# Shaping a nanobody against a mussel C-type lectin domain

Target, a C-type lectin domain-containing protein from Mytilus galloprovincialis: MQCGEAGQVCSQHSASIIEIDSQAKQEFIVNVIKNDLISGIFIAGQYASGSWLRLDGTPLLYYNWDTRESNNLQPNNKGAFRKCIGMESNFEFYWHDYDISYRFGVICEQRD

Starting nanobody: EVQLVESGGGLVQPGGSLRLSCAASGRTLSDYPSGWYRQAPGKGRELVAGIGVSPRDKGYADSVKGRFTISRDNAKNTLYLQMNSLRPEDTAVYYCAFHEIRRFIFFLLIKPYWGQGTLVTVSS

Modelled complex:
Amino acid sequence: MQCGEAGQVCSQHSASIIEIDSQAKQEFIVNVIKNDLISGIFIAGQYASGSWLRLDGTPLLYYNWDTRESNNLQPNNKGAFRKCIGMESNFEFYWHDYDISYRFGVICEQRD
Amino acid sequence: EVQLVESGGGLVQPGGSLRLSCAASGRTLSDYPSGWYRQAPGKGRELVAGIGVSPRDKGYADSVKGRFTISRDNAKNTLYLQMNSLRPEDTAVYYCAFHEIRRFIFFLLIKPYWGQGTLVTVSS
């Protein structure tokens, strides 16, 4: 699905798109998607007004951007319409920014 | 009926150790990713240590790496957190959880099941 669709899809199940706010959470979620043989997902994070925002509208504090190649530092999507954070097996699940038209899987986390 | 019962919390001096236990019933813990979370006063709940369906798949918060060890005893259906070199900033209510995964065509739905928590206080 496109990342813009994920919020509504998750909310239909009393859930929200997965937030990764720590290295521990990053490792945990990567293990979940590897166990299910998922090659890539979108995660919570919306680009607005020059910054990446959490679901609650506050700035992101944790990042896992792909910085392994000095000539391809992430995020590197230069279009004003690139508003999605994703991670995929091709990039060892480091974060990349994606065009809003791109399609990945999604994890919905149900609240208590 | 699913139940998670934490135990092993208490008062300990800085530098001390505690071992938390989480006994599960109604589900087999080895079928699910699980972990220990903590919530300090005035803060959100944070993942401290996670363990996958494979026990080799472990992850830790940076603040506890090298000091805390998560493990699972499948025969006892019990999750453990060994906490060494405790610091005052480790003071929190510690919760165990496991994550039931439902698979849909276009997404996964993760449903957490929580214990009631056990208080750990690290103080002189």
């Amino acid at each position: 699905m496109q990342c813009g669709e994920a919020g509504q899809v998750c909310s239909q199940h009393s859930a929200s798109i997965i937030e990764i706010d720590s290295q521990a959470k990053q490792e945990f979620i990567v293990n979940v998607i590897k166990n299910d043989l998922i090659s890539g997902i979108f995660i919570a994070g919306q680009y607005a007004s020059g910054s990446w925002l959490r679901l609650d509208g506050t700035p992101l504090l944790y990042y896992n951007w792909d910085t392994r190649e000095s000539n391809n530092l992430q995020p590197n999507n230069k279009g004003a319409f690139r508003k999605c954070i994703g991670m995929e097996s091709n990039f060892e699940f480091y974060w990349h920014d994606y065009d809003i038209s791109y399609r990945f899987g999604v994890i919905c986390e149900q609240r208590d | 009926e699913v139940q998670l019962v934490e135990s092993g919390g208490g008062l300990v001096q800085p530098g001390g150790s505690l071992r938390l236990s989480c006994a599960a019933s109604g589900r087999t813990l080895s079928d699910y990713p699980s972990g220990w979370y903590r919530q300090a006063p005035g803060k959100g709940r944070e993942l401290v240590a996670g363990i996958g369906v494979s026990p080799r798949d472990k992850g830790y918060a940076d603040s506890v790496k090298g000091r805390f060890t998560i493990s699972r005893d499948n025969a006892k259906n019990t999750l453990y957190l060994q906490m060494n070199s405790l610091r005052p900033e480790d003071t929190a209510v510690y919760y165990c959880a496991f994550h039931e995964i439902r698979r849909f065509i276009f997404f996964l739905l993760i449903k957490p099941y929580w214990g009631q928590g056990t208080l750990v206080t690290v103080s002189s």

The site combined a strand, neighbouring helices and loops. The nanobody's CDR3 lay along the strand, with Leu108 and Ile110 forming backbone hydrogen bonds to target Val106, Cys108 and Gln110. Binder Phe107 rested against target Met1, Val9, His13, Val106 and Cys108, while binder Pro33, Leu47 and His99 gathered around the target's helical Phe28. Numbering is sequential along each chain and follows no antibody scheme.

All structures and changes in binding were computed, not measured. Each mutant was compared with the parent sequence, the best design up to that point.

## The helical face and the strand edge

Predicted binding dropped sharply with D57T+K111D. Binder Thr57 in CDR2 still touched target Asn31, and binder Asp111 still touched target Gln110. However, target Asp112 lost its salt bridge to framework Arg45 and its hydrogen bond to framework Trp114. A new negative charge may have been unwelcome near that acidic end of the target.

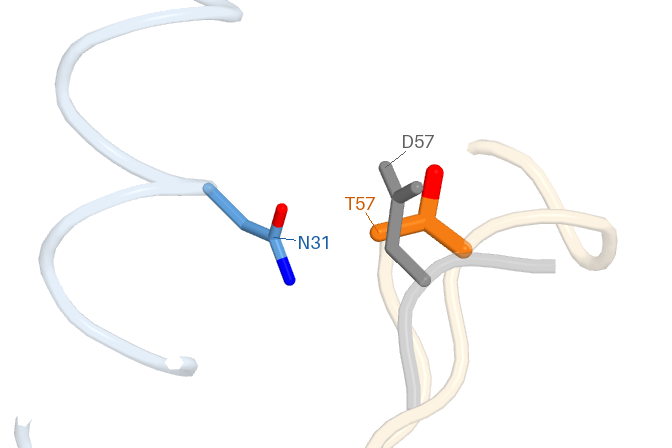
D57T beside target Asn31, with the old side chain gray, the new one orange and the target blue. Throughout, dashed lines are the polar contacts of just the one model drawn; only those that persist from model to model count as bonds in the text.

In a word, the prediction for P33E+L108R was worse. Binder Glu33 in CDR1 gave up proline's packing against target Phe28 and Val32. Binder Arg108 kept the backbone bonds and formed a salt bridge with target Asp36, but lost target Ile107. The charge pair apparently could not repay the lost hydrophobic contact.

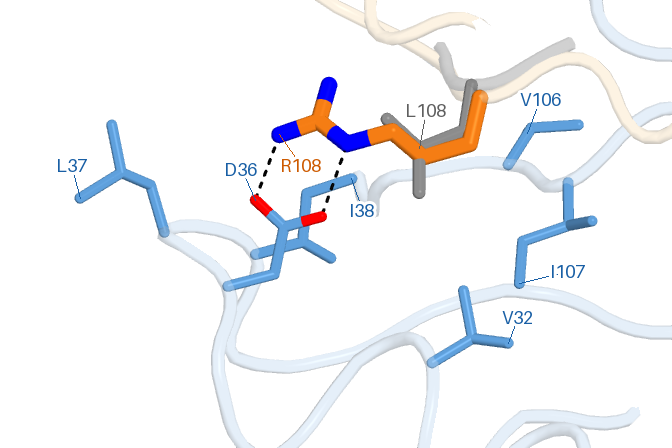
L108R among target Asp36, Ile38, Val106 and Ile107.

There was reason to expect much weaker binding from F107S+K111F. Of the whole patch that phenylalanine had covered, the binder's small Ser107 reached only target Val106. Binder Phe111 stayed against target Gln110, so the missing ring at 107 was the likelier cause.

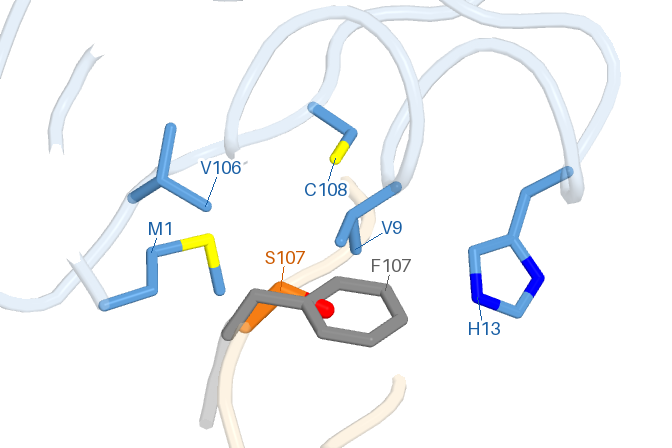
F107S with target Met1, Val9, His13, Val106 and Cys108.

The K58Y+I101H mutant was predicted to bind far worse. Both binder positions had only grazed the target; afterwards Tyr58 had no stable partner and His101 merely brushed target Asp36. Binder Arg103 traded its salt bridge with that aspartate for a hydrogen bond to its backbone, but these small changes did not clearly explain so large a loss.

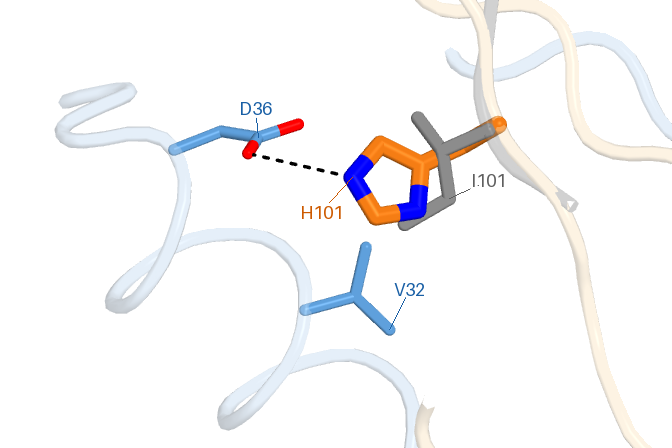
I101H near target Val32 and Asp36.

For G59R+F104W, the modelled interface bound less well. Binder Arg59 reached target Glu27, which glycine had scarcely met, and binder Trp104 retained contact with target His13. Elsewhere, binder Leu47 came away from target Phe28, a loss that may have outweighed the added contact.

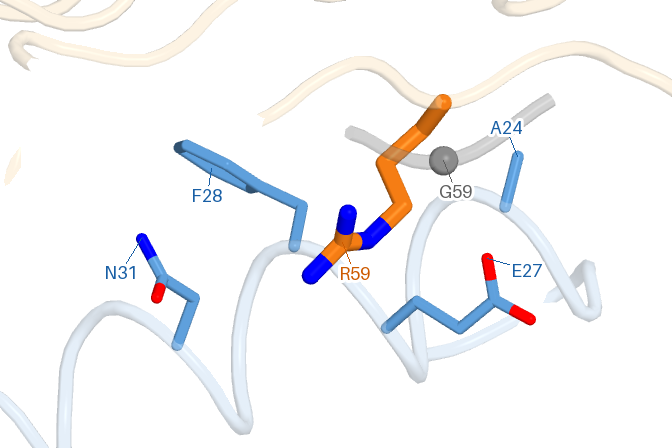
G59R beside target Ala24, Glu27, Phe28 and Asn31.

In the model, P33I+K111S seemed to bind less strongly than the parent sequence. Binder Ile33 preserved the packing against target Phe28 and Val32, and binder Ser111 hydrogen-bonded to target Gln110, where lysine had packed. The contacts left the decline unexplained.

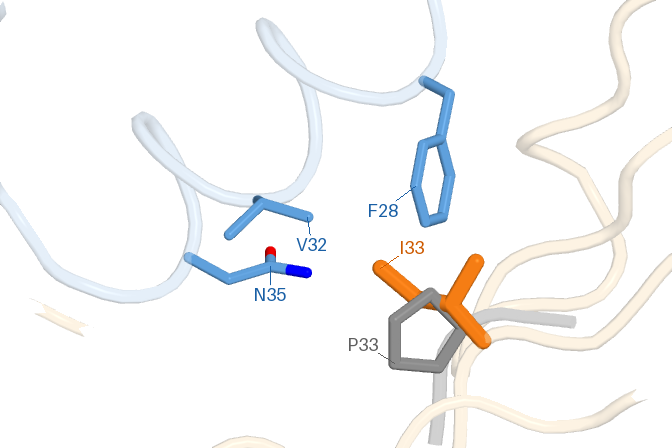
P33I with target Phe28, Val32 and Asn35.

Computed binding fell steeply with K58N+K111G. Binder Asn58 remained peripheral, while Gly111 replaced side-chain packing with a backbone hydrogen bond to target Gln110. The pose shifted: binder Phe106 took over target Met1 and Val9 from binder Phe107, and the framework Arg45 salt bridge disappeared. Glycine's flexibility may have let CDR3 settle differently.

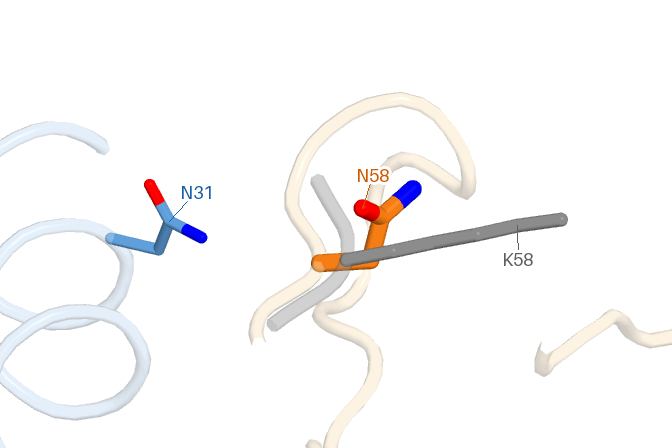
K58N near target Asn31.

## CDR3 and the patch around target His13

The one-word forecast for V53N+F107T was worse. Binder Asn53, like valine, hardly reached target Asn35, whereas binder Thr107 held only target Val106 from the ring's former patch. Binder Phe106 gained a backbone hydrogen bond to that same valine, apparently too little to compensate.

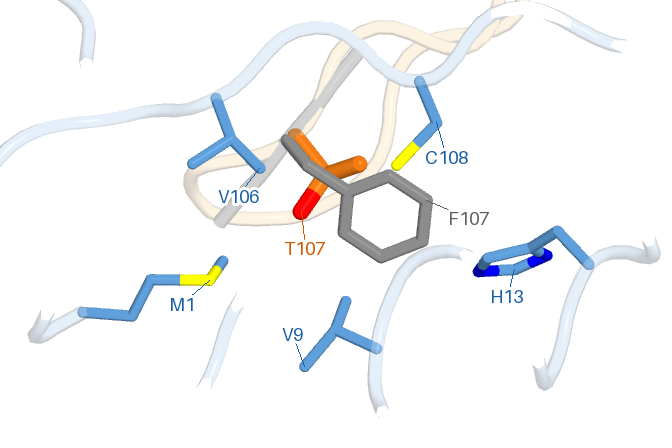
F107T with target Met1, Val9, His13, Val106 and Cys108.

D57E+F107K was expected to weaken binding greatly. Binder Glu57 added a hydrogen bond to target Asn35, and binder Lys107 added one to target His13. Yet lysine lost target Met1 and Cys108, suggesting that a flexible, charged chain was a poor substitute for a broad ring on this largely nonpolar surface.

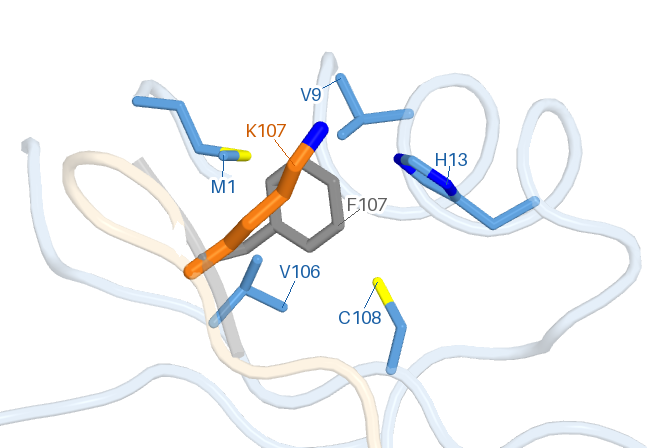
F107K with target Met1, Val9, His13, Val106 and Cys108.

The S34M+F106G mutant was predicted to bind better and became the parent sequence. Binder Met34, like serine, only skimmed target Phe28. Binder Gly106 shed a ring that had made little contact and formed a backbone hydrogen bond with target Val106, extending the strand pairing while Phe107 stayed in the binder's neighbouring position. That may explain the gain, although neither mutation was tested alone. It came despite the loss of binder Arg45's salt bridge and binder Pro112's packing against target Gln110.

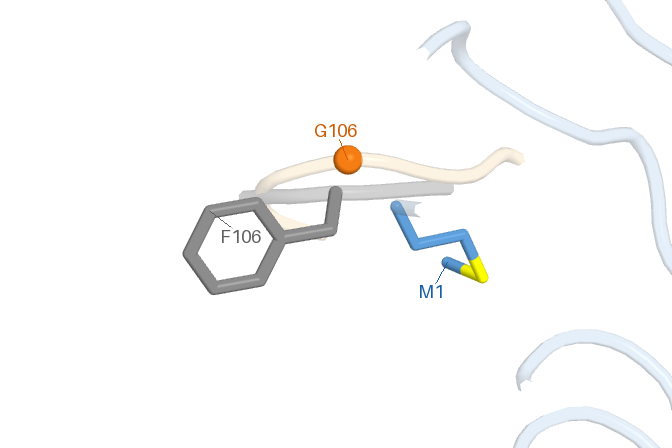
F106G near target Met1.

With F107E+L108E, the interface was predicted to hold less well than in the new parent sequence. Binder Glu107 hydrogen-bonded to target His13 but lost the ring's packing. Binder Glu108 kept its backbone bonds while placing a negative charge near target Asp36. Both lost packing and repulsion probably contributed.

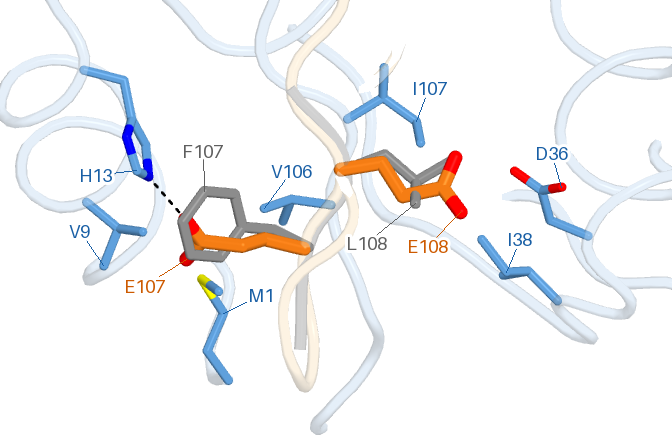
F107E+L108E among target Met1, Val9, His13, Asp36, Ile38 and Ile107.

F104W+P112S appeared, by prediction, to bind more weakly than the parent sequence. The binder's larger Trp104 found no partner beyond target His13, and Ser112, like proline, made only glancing contact. The contacts offered no clear cause, though proline may have helped restrain the end of CDR3.

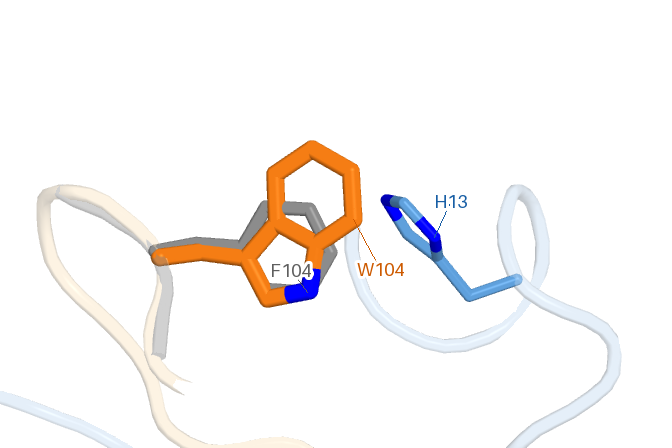
F104W beside target His13.

## The paired strand and its flanking side chains

Modelled binding dropped with D57V+L108E. Binder Val57 maintained contact with target Asn31, and binder Glu108 again sat close to target Asp36. Because the backbone bonds and packing against target Ile38 and Ile107 survived, repulsion or the cost of partly burying a charge was a plausible cause.

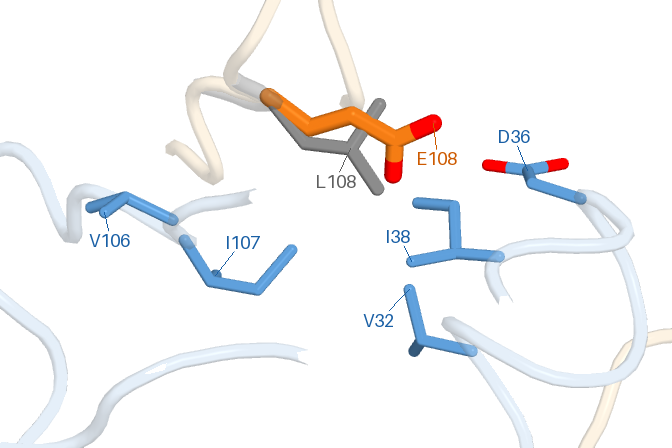
L108E among target Asp36, Ile38, Val106 and Ile107.

Put briefly, the prediction for L109R+I110R was far worse. In the parent sequence, Leu109 had lain against target His13 and Cys108, and Ile110 against target Ile107. The mutant could not be placed reliably, so its contacts were unknown. Adjacent positive charges may have been incompatible with this hydrophobic stretch.

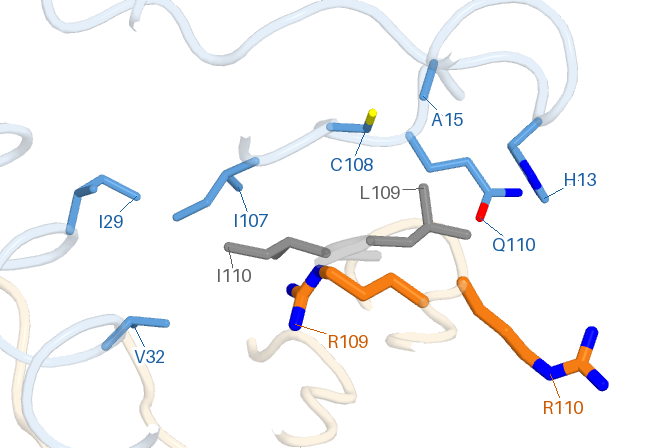
L109R+I110R laid onto the parent sequence's pose, near target His13, Ile107, Cys108 and Gln110.

There were grounds to expect stronger binding from K58T+F107Y, which became the parent sequence. Binder Tyr107 preserved all of phenylalanine's packing and added a hydrogen bond to target His13, offering a polar group without sacrificing the ring. Binder Thr58 only brushed target Asn31, but its contribution could not be separated from tyrosine's.

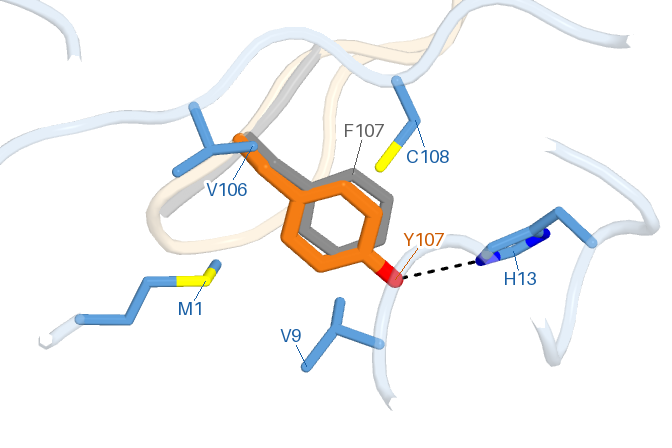
F107Y with target Met1, Val9, His13, Val106 and Cys108.

The I101L+Y107F mutant was predicted to bind about as well as the parent sequence and was not carried forward. Binder Phe107 covered the same patch without the hydrogen bond, binder Leu101 gained packing against target Val32, and binder Leu108 lost target Ile38. These effects may have cancelled, or tyrosine's hydroxyl may have mattered little.

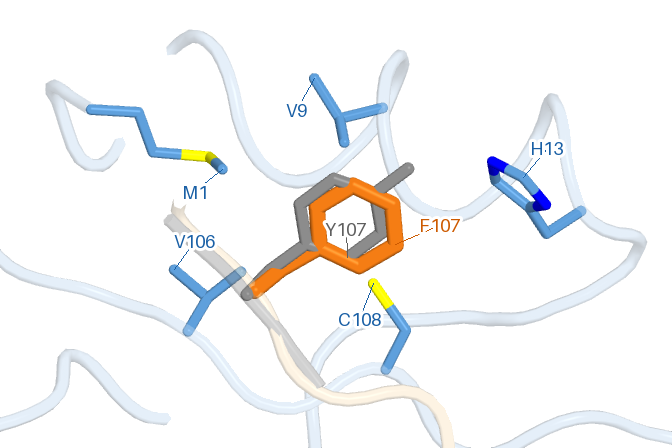
Y107F with target Met1, Val9, His13, Val106 and Cys108.

## The whole interface

The best design carried S34M+K58T+F106G+F107Y. Its interface was modelled with confidence, and it was predicted to bind far better than the starting nanobody.

Final sequence: EVQLVESGGGLVQPGGSLRLSCAASGRTLSDYPMGWYRQAPGKGRELVAGIGVSPRDTGYADSVKGRFTISRDNAKNTLYLQMNSLRPEDTAVYYCAFHEIRRFIGYLLIKPYWGQGTLVTVSS

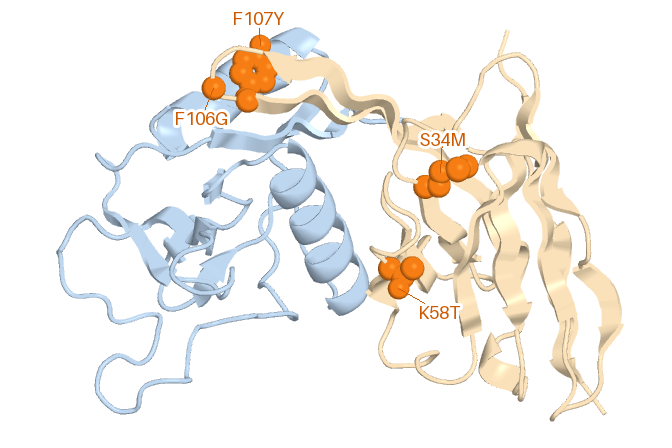
The final complex, with the target pale blue, the binder pale orange and the side chains that differ from the start as orange spheres.

The predictions favored a CDR3 that paired with the target strand through the backbone of binder positions 106, 108 and 110. Glycine suited 106, an aromatic tyrosine or phenylalanine suited 107, and the hydrophobic Leu108, Leu109 and Ile110 supplied the packing alongside. Binder Pro33, Leu47 and His99 covered target Phe28, while binder Asp57 met target Asn31 and binder Lys65 formed a salt bridge with target Glu27.

They disfavored small or charged side chains at binder position 107 and charges at 108 through 110, even where a new polar contact formed. They also supported keeping binder Pro33, Asp57, Phe104 and Lys111, more tentatively, since every replacement came with a second mutation. Overall, the favored designs added hydrogen bonds while leaving the aromatic and hydrophobic packing intact.